The target is a DUF59 domain-containing protein from Chloroflexota. Its site combines a loop bearing proline and phenylalanine, an adjacent helix, and a strand running into an acidic loop.

Target sequence: MSEQTNTSSPKPNRPEWEARKTHPKLAEQAEKALRTVVDPELGMDVVTLGLIRNLQIFDESANLVMILTTPFCPYGPAILEAARRKVEEALQKPTTIELGEEIWERDMMEEGAAEMLGLW

The starting binder is a 91-residue helical miniprotein: SPEEDEEEFEEIVEELIEIIEEFLEEEEDLSEEEKEFLEEEKKGAKHKGPRSLLFSIYKLALLFYSKANSRLRSKLKRLWYSLVRIVRRRR

Predicted complex (target, then binder):
């Protein structure tokens, strides 16, 4: 019937945030705010890099699941806090941040971003 | 080779335990919570597979890398990238 199986190339590893299903306008607002948070080592924002693994929005709060490109960046804690703060400001909700368990990989980036950095 | 990866993994486990011991002995400003975390990671390291150990190193780096001297930082980075290579080969 359908022949979708002959494509074996890795797909971009970009999970759909829960908030996009439950609160699409707020998720859009949070995304815009998050795109202002830049990883100073790579010069790209955390959304383009694929570092935001999930956003959950509740009645009185929000939770952000985020990773870093490397755990050794001295700016890592500051980037995490900046992301939390931007979402909190955008949503007007107390926002917590949770460290994701995934290892960052190039296929988490938006299409074309890896080529700009010379990553393959 | 799987045998070389297994030997390398065992070396990573042993070296991680040494790094944790060094943190416990040398860092003056560890909270009781931080000490407990380090002790639990040390105790459990030999029982973890590569992916679980990788997340342990990730958390250790995030929490303690900025406190570490340059030698410990270099060791932790080397362990991380070595283990990432093993995890990616095993998928």
């Amino acid at each position: 019937m359908s022949e979708q199986t002959n494509t074996s190339s890795p797909k971009p590893n970009r999970p759909e945030w829960e908030a996009r299903k439950t609160h699409p306008k707020l998720a859009e607002q949070a995304e815009k705010a998050l795109r202002t948070v830049v990883d100073p080592e790579l010069g790209m924002d955390v959304v383009t890099l694929g570092l935001i693994r999930n956003l959950q929005i509740f009645d009185e709060s929000a939770n952000l699941v985020m990773i870093l490109t490397t755990p050794f960046c001295p700016y890592g804690p500051a980037i995490l806090e900046a992301a939390r703060r931007k979402v909190e400001e955008a949503l007007q909700k107390p926002t917590t941040i949770e460290l994701g368990e995934e290892i960052w990989e190039r296929d988490m980036m938006e299409e074309g971003a890896a080529e700009m950095l010379g990553l393959w | 080779s799987p045998e070389e990866d297994e030997e390398e993994f065992e070396e990573i486990v042993e070296e991680l335990i040494e790094i944790i011991e060094e943190f416990l002995e040398e860092e003056e400003d560890l909270s009781e919570e931080e000490k407990e975390f380090l002790e639990e990671e040390k105790k459990g390291a030999k029982h973890k597979g590569p992916r679980s150990l990788l997340f342990s190193i990730y958390k250790l780096a995030l929490l303690f890398y900025s406190k570490a001297n340059s030698r410990l930082r270099s060791k932790l980075k080397r362990l991380w990238y070595s283990l990432v290579r093993i995890v990616r080969r095993r998928r």

All structures here are models, and every effect on binding is calculated rather than measured. Binder helices 3 and 4 face the target's Leu68, Pro71, Phe72, Pro77 and the stretch from Leu99 onward. Substitutions are always in the binder, and each design is compared with the reference, the best design so far.

Is complex formation predicted to be favoured or disfavoured by Leu76→Tyr/Arg88→Tyr? Strongly disfavoured. Leu76 lies against target Phe72, and Arg88 hydrogen-bonds to the backbone of target Trp104. Rigid rings may suit neither role, but the variant has no reliable pose to check.

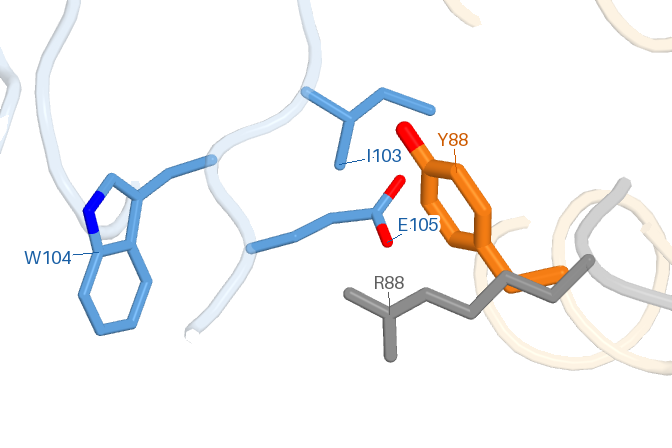
Arg88→Tyr overlaid on the earlier pose near Ile103, Trp104 and Glu105, with the old side chain gray, the new orange and target residues blue. Here and below, any dashes link polar atoms that lie close in one sampled model; a bond that most other predictions lack is treated as absent in the text.

Is the Tyr58→Ile/Tyr65→Trp design expected to bind worse? Yes, much worse. Tyr58 hydrogen-bonds to the target's Leu68 backbone and covers its Pro71 and Leu99, while Tyr65 meets its Phe72. Isoleucine cannot make that bond and tryptophan needs more room, though the uncertain model confirms neither explanation.

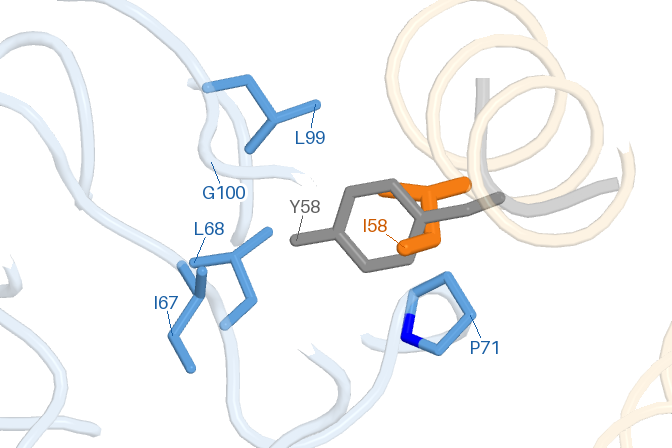
Tyr58→Ile beside target Leu68, Pro71 and Leu99.

Does Leu62→Met/Leu76→Ala/Trp80→Tyr give a stronger or a weaker predicted binder? A far weaker one, with no dependable placement. Leu62 contacts target Pro77 and Leu99, and the other two flank target Phe72. Shrinking both at once may leave that ring too exposed.

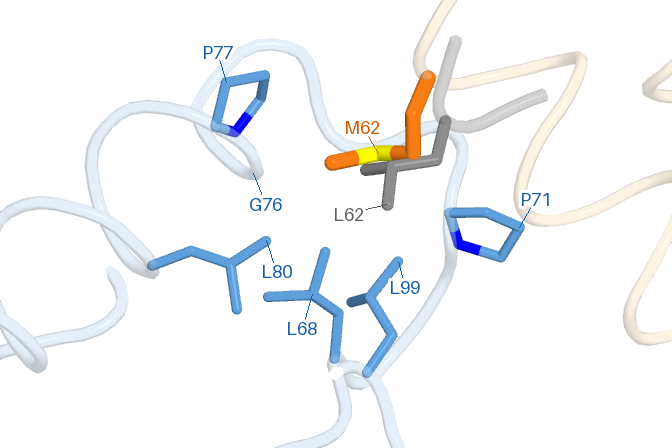
Leu62→Met among target Leu68, Pro71, Pro77 and Leu99.

What is Phe55→Ile/Leu62→Arg/Tyr65→Phe/Tyr81→Leu predicted to do to binding? Diminish it. Phe55 rests on target Glu101, and Tyr81 grazes target Thr70 and Phe72. Arginine would bring charge to the nonpolar patch under Leu62, a plausible cost, but the pose is unresolved.

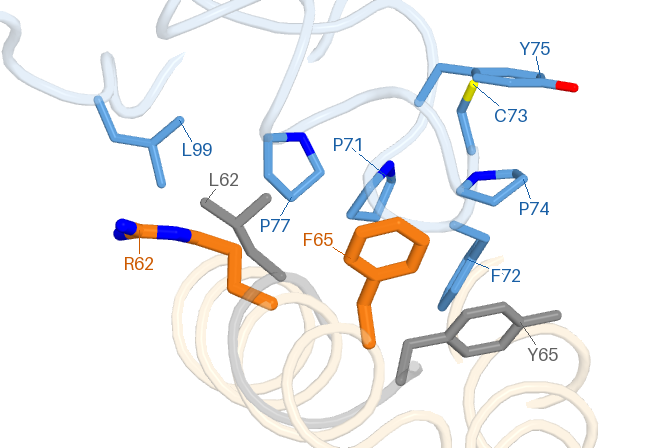
Leu62→Arg/Tyr65→Phe overlaid on the earlier pose near target Phe72, Pro77 and Leu99.

True or false: Leu62→Asn/Leu76→Val changes predicted binding very little. False; it deteriorates sharply. The modelled docking is unreliable, but a polar amide is probably a poor partner for target Pro77 and Leu99, and valine may fall short of target Phe72.

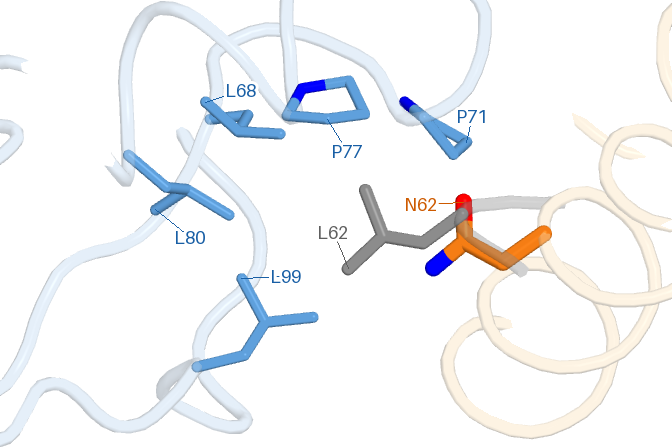
Leu62→Asn near target Pro77, Leu80 and Leu99.

What is the likely effect of Ala61→Val/Tyr65→Lys/Lys77→Trp/Tyr81→Val? A large predicted loss in binding, with no settled pose. All four positions border target Phe72, and Ala61 also meets target Pro71. Removing two rings while enlarging two other side chains may spoil the fit around this loop.

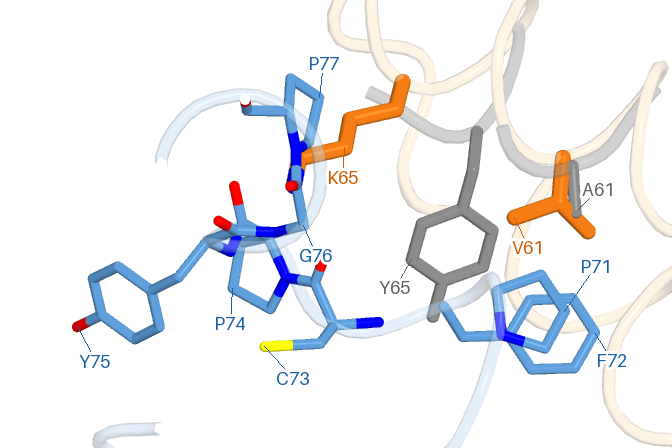
Ala61→Val/Tyr65→Lys overlaid on the earlier pose near target Pro71 and Phe72.

Does the model favour or disfavour complex formation with Ala61→Gln/Leu76→Met/Lys77→Val/Arg88→Leu? It heavily disfavours it. Three contacts with target Phe72 change, and leucine cannot supply arginine's hydrogen bond to target Trp104. Without a trustworthy pose, the cause stays open.

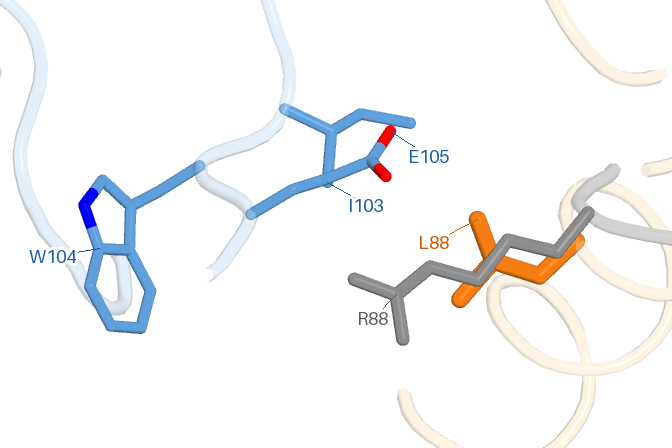
Arg88→Leu overlaid on the earlier pose near target Ile103, Trp104 and Glu105.

Should we expect Leu62→Ile/Leu76→Phe to bind worse? No, about equally. Ile62 keeps target Leu99 and trades Pro77 for Leu68 and Pro71, while Phe76 only brushes target Phe72. Gains and losses may cancel, and the starting design remains the reference.

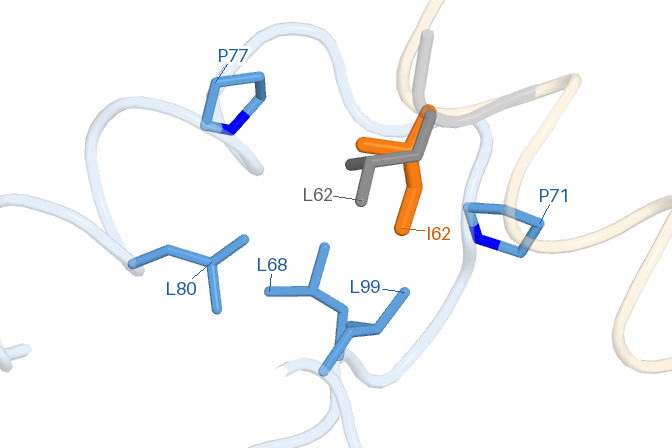
Leu62→Ile among target Leu68, Pro71, Pro77 and Leu99.

Is Leu62→Val/Leu63→Tyr computed to be a stronger binder or a weaker one? A much stronger one. Val62 likewise exchanges target Pro77 for Leu68 and Pro71 while keeping Leu99. Tyr63 lightly touches target Leu80 and Leu99, where leucine had no lasting contact. A compact branched residue beside a longer ring may match this nonpolar surface better, though neither is tested alone. Both enter the reference.

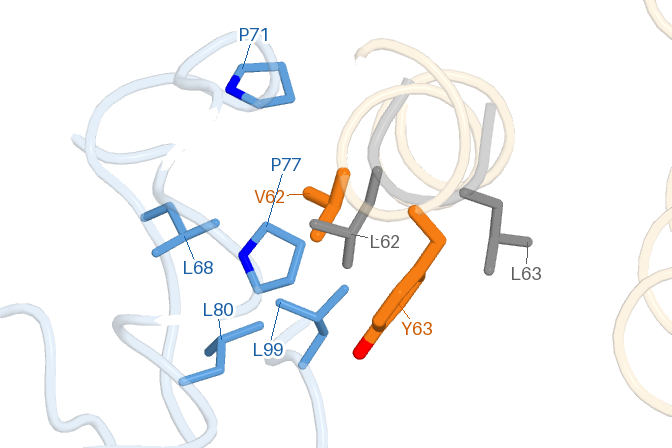
Leu62→Val/Leu63→Tyr near target Leu68, Pro71, Leu80 and Leu99.

What is Glu8→Ile/Phe55→Tyr/Val62→Phe/Tyr63→Leu expected to do to binding? Diminish it greatly. Position 8 is off the interface. Tyr55 gives up target Leu99 and Gly100 and gains Ile103, Phe62 keeps valine's partners, and Leu63 loses contact. The binder's Tyr65 and Tyr81 stop packing against target Phe72, despite new contacts nearby, so the larger residue at 62 may be shifting the fit.

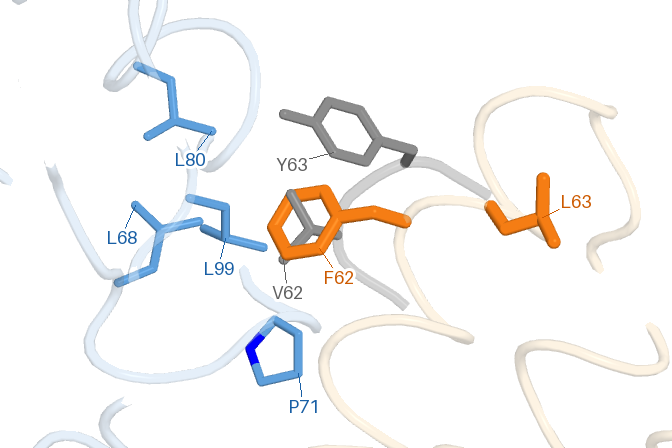
Val62→Phe/Tyr63→Leu near target Leu68, Pro71, Leu80 and Leu99.

True or false: Glu36→Ala/Asn69→Ser barely alters computed binding. True. Neither position, one in helix 2 and one in a loop, holds a contact with the target before or after. The reference stands.

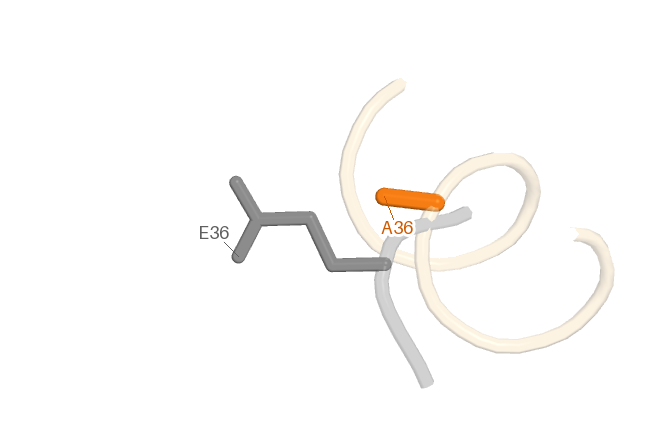
Glu36→Ala, with no target residue close enough to draw.

What effect is predicted for Tyr58→Trp/Tyr65→Ile/Leu76→Ala/Arg91→Leu? A large loss in binding. Leucine cannot keep Arg91's salt bridge with target Glu105, tryptophan lacks Tyr58's hydroxyl, and side chains beside target Phe72 shrink. Any could matter, as no credible pose emerges.

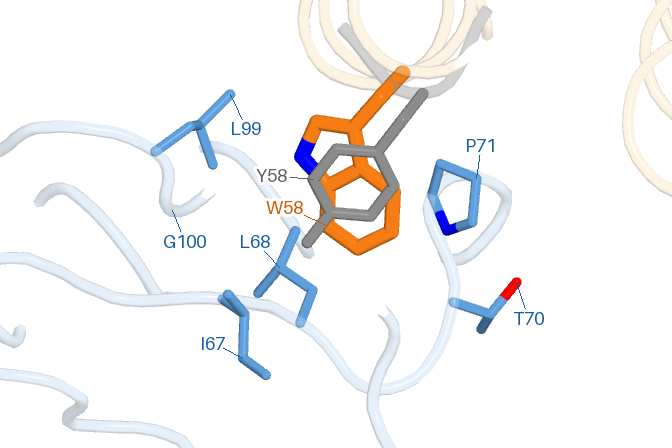
Tyr58→Trp near target Leu68, Pro71 and Leu99.

Is the modelled complex favoured or disfavoured by Phe55→Tyr/Ala61→Leu/Leu76→Glu/Tyr81→Phe? Greatly disfavoured, and its geometry is uncertain. Phe55 lies along target residues 99–101, and the rest adjoin target Phe72. Leucine may crowd the loop where alanine fits, and glutamate puts charge beside a nonpolar ring.

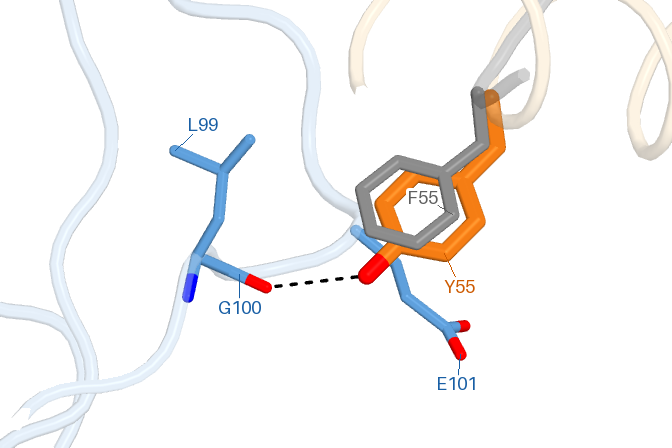
Phe55→Tyr beside target Leu99, Gly100 and Glu101.

Is Pro2→Glu/Phe55→Tyr/Val62→Phe/Tyr63→Leu predicted to bind worse? Yes, far worse, with no convincing pose. Pro2 is away from the target. The other three substitutions already lost ground alongside Glu8→Ile, which points to that trio, all near target Leu99, as the shared cause.

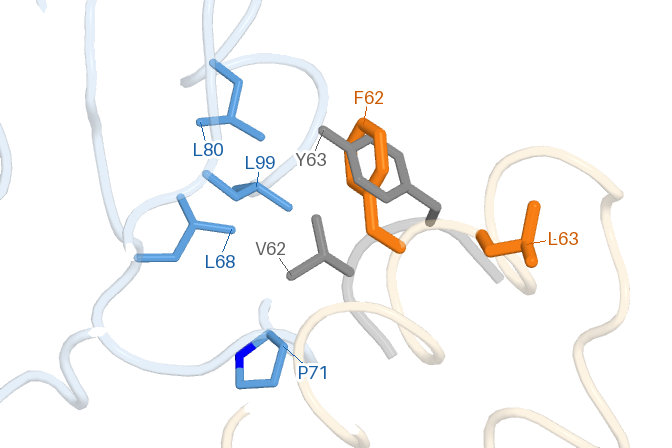
Val62→Phe/Tyr63→Leu beside target Leu68, Pro71, Leu80 and Leu99.

In the calculations, does Leu38→Ile/Gly44→Ala/Asn69→Ser/Arg73→Gln make a stronger binder or a weaker one? A stronger one. None of these positions engages the target steadily before or after, so their contacts do not explain it. Alanine favours helix more than glycine does and might steady helix 2. All four are carried forward.

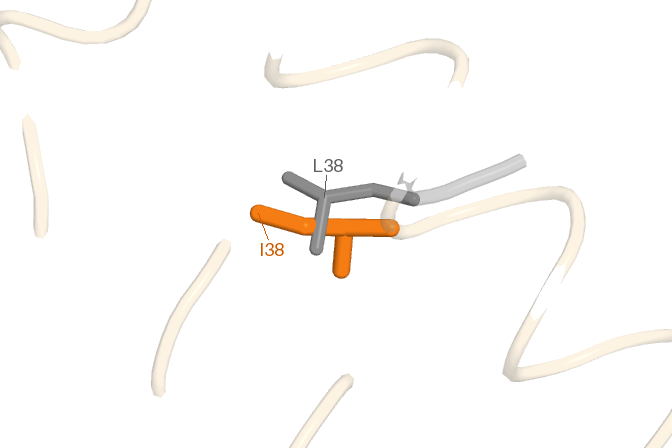
Leu38→Ile, with no target residue within drawing range.

What should Ala61→Ser/Tyr63→His/Tyr65→Asp/Tyr81→Phe do to binding? The prediction is a steep decline. In the reference, Tyr63 now rests on target Pro77, and the other three meet target Phe72. Serine, histidine and aspartate make this face more polar, probably a mismatch, although the variant cannot be placed reliably.

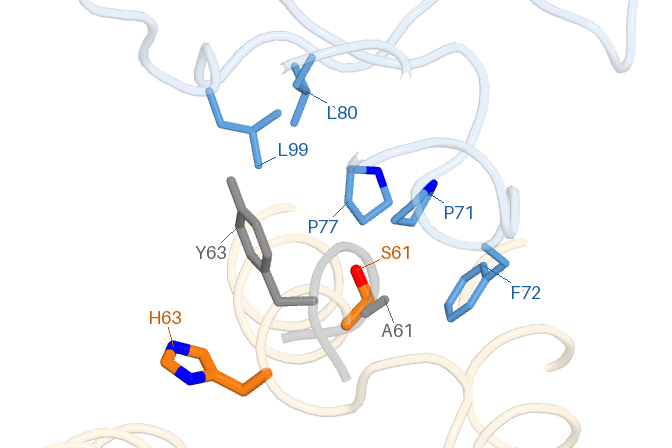
Ala61→Ser/Tyr63→His near target Pro71, Phe72 and Pro77.

True or false: Tyr58→Trp/Trp80→Tyr/Arg88→Val/Arg91→Phe leaves modelled binding nearly unchanged. False; it deteriorates greatly, and the pose is undetermined. The two arginines now make little or no contact, whereas Tyr58 and Trp80 both press on target Pro71. Tryptophan at 58 appears in a second large loss and may be too bulky.

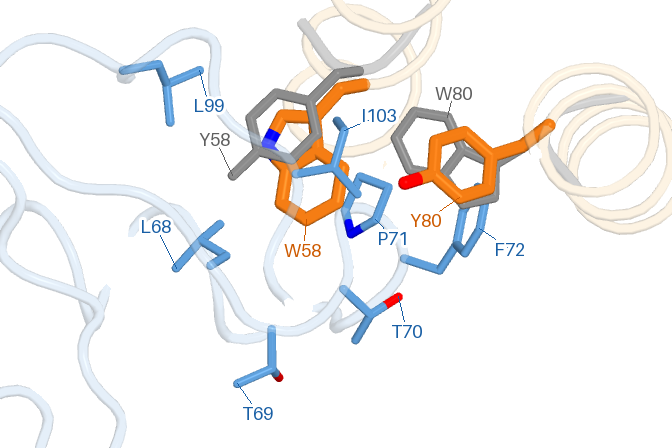
Tyr58→Trp/Trp80→Tyr overlaid on the earlier pose near target Pro71, Phe72, Leu99 and Ile103.

What is the likely effect of Ala61→Gly/Tyr65→Phe/Tyr81→Glu? A large computed loss in binding. Phe65 still meets target Phe72, but Gly61 only skims it and Pro71, and Glu81 loses contact. The binder's Val62 and Tyr63 also leave target Pro77. New contacts from binder Tyr58 and Leu76 apparently cannot offset the thinner packing around the loop.

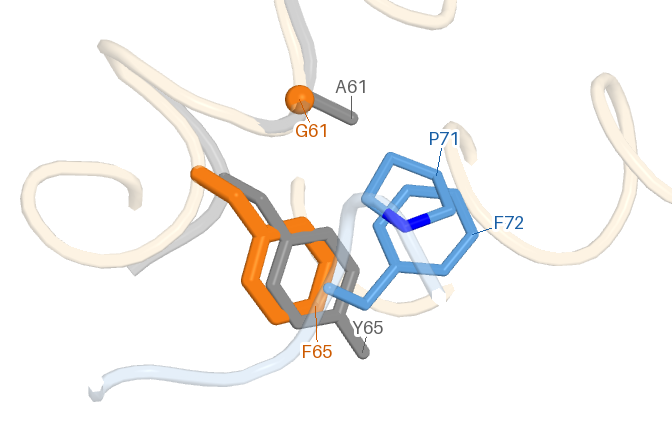
Ala61→Gly/Tyr65→Phe beside target Pro71 and Phe72.

Is complex formation expected to be favoured or disfavoured by Glu33→Ala/Tyr58→Met/Trp80→Tyr? Favoured. Position 33 is off the interface. Met58 loses the hydrogen bond to target Leu68 and lightly touches target Pro71 and residues 99–102. Tyr80 keeps target Pro71 and Phe72 but releases Ile103, which binder Val84 now meets. Flexible methionine and a smaller ring may let the helices settle better. Tyr80 also appeared in two losing designs, so the gain belongs to the combination, which is kept.

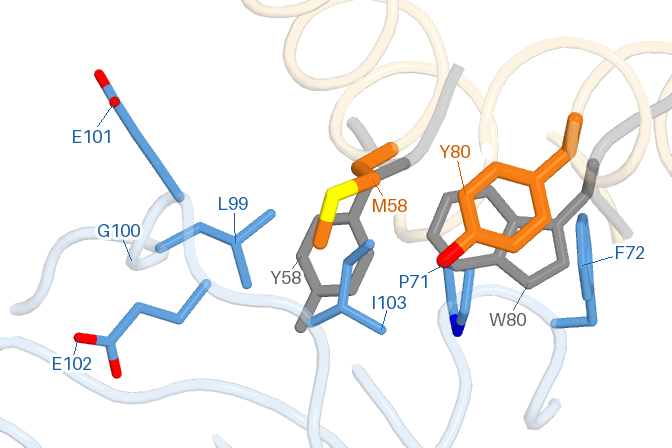
Tyr58→Met/Trp80→Tyr near target Pro71, Phe72 and residues 99–103.

This design is the best overall, with a confidently modelled interface and far better predicted binding than the start. It carries Glu33→Ala/Leu38→Ile/Gly44→Ala/Tyr58→Met/Leu62→Val/Leu63→Tyr/Asn69→Ser/Arg73→Gln/Trp80→Tyr.

Final sequence: SPEEDEEEFEEIVEELIEIIEEFLEEEEDLSEAEKEFIEEEKKAAKHKGPRSLLFSIMKLAVYFYSKASSRLQSKLKRLYYSLVRIVRRRR

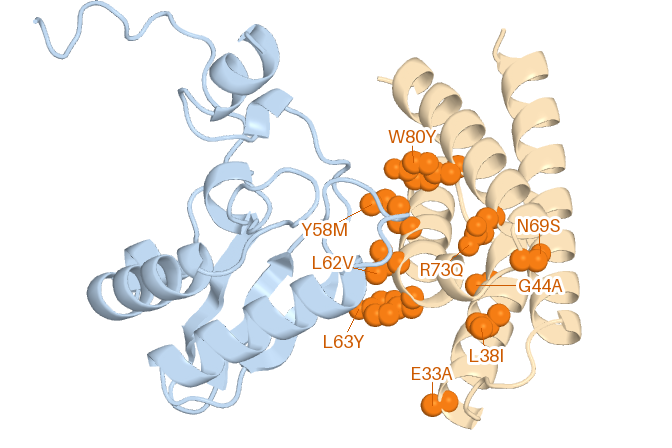
The whole final complex, with the target pale blue, the binder pale orange and side chains that differ from the start as orange spheres.

The predictions favour a mostly nonpolar face fitted around target Pro71 and Phe72. On the binder, that means small Ala61, aromatic Tyr65, Tyr80 and Tyr81, and Lys77 alongside the Phe72 ring. Position 62 does best with compact valine, which meets target Leu68, Pro71, Pro77 and Leu99 and forms a backbone hydrogen bond with Pro71, while neighbouring Tyr63 covers Pro77. Binder Phe55 lies along target residues 99–101, and hydrophobic Leu54 and Val84 meet target Ile103. Position 58 can do without its hydrogen bond when methionine is combined with Tyr80.

Since substitutions always come in groups, the warnings are inferences. The predictions argue against replacing Ala61, against polar or aromatic residues at 62, against tryptophan at 58, and against swapping the tyrosines around target Phe72 for charged or aliphatic side chains.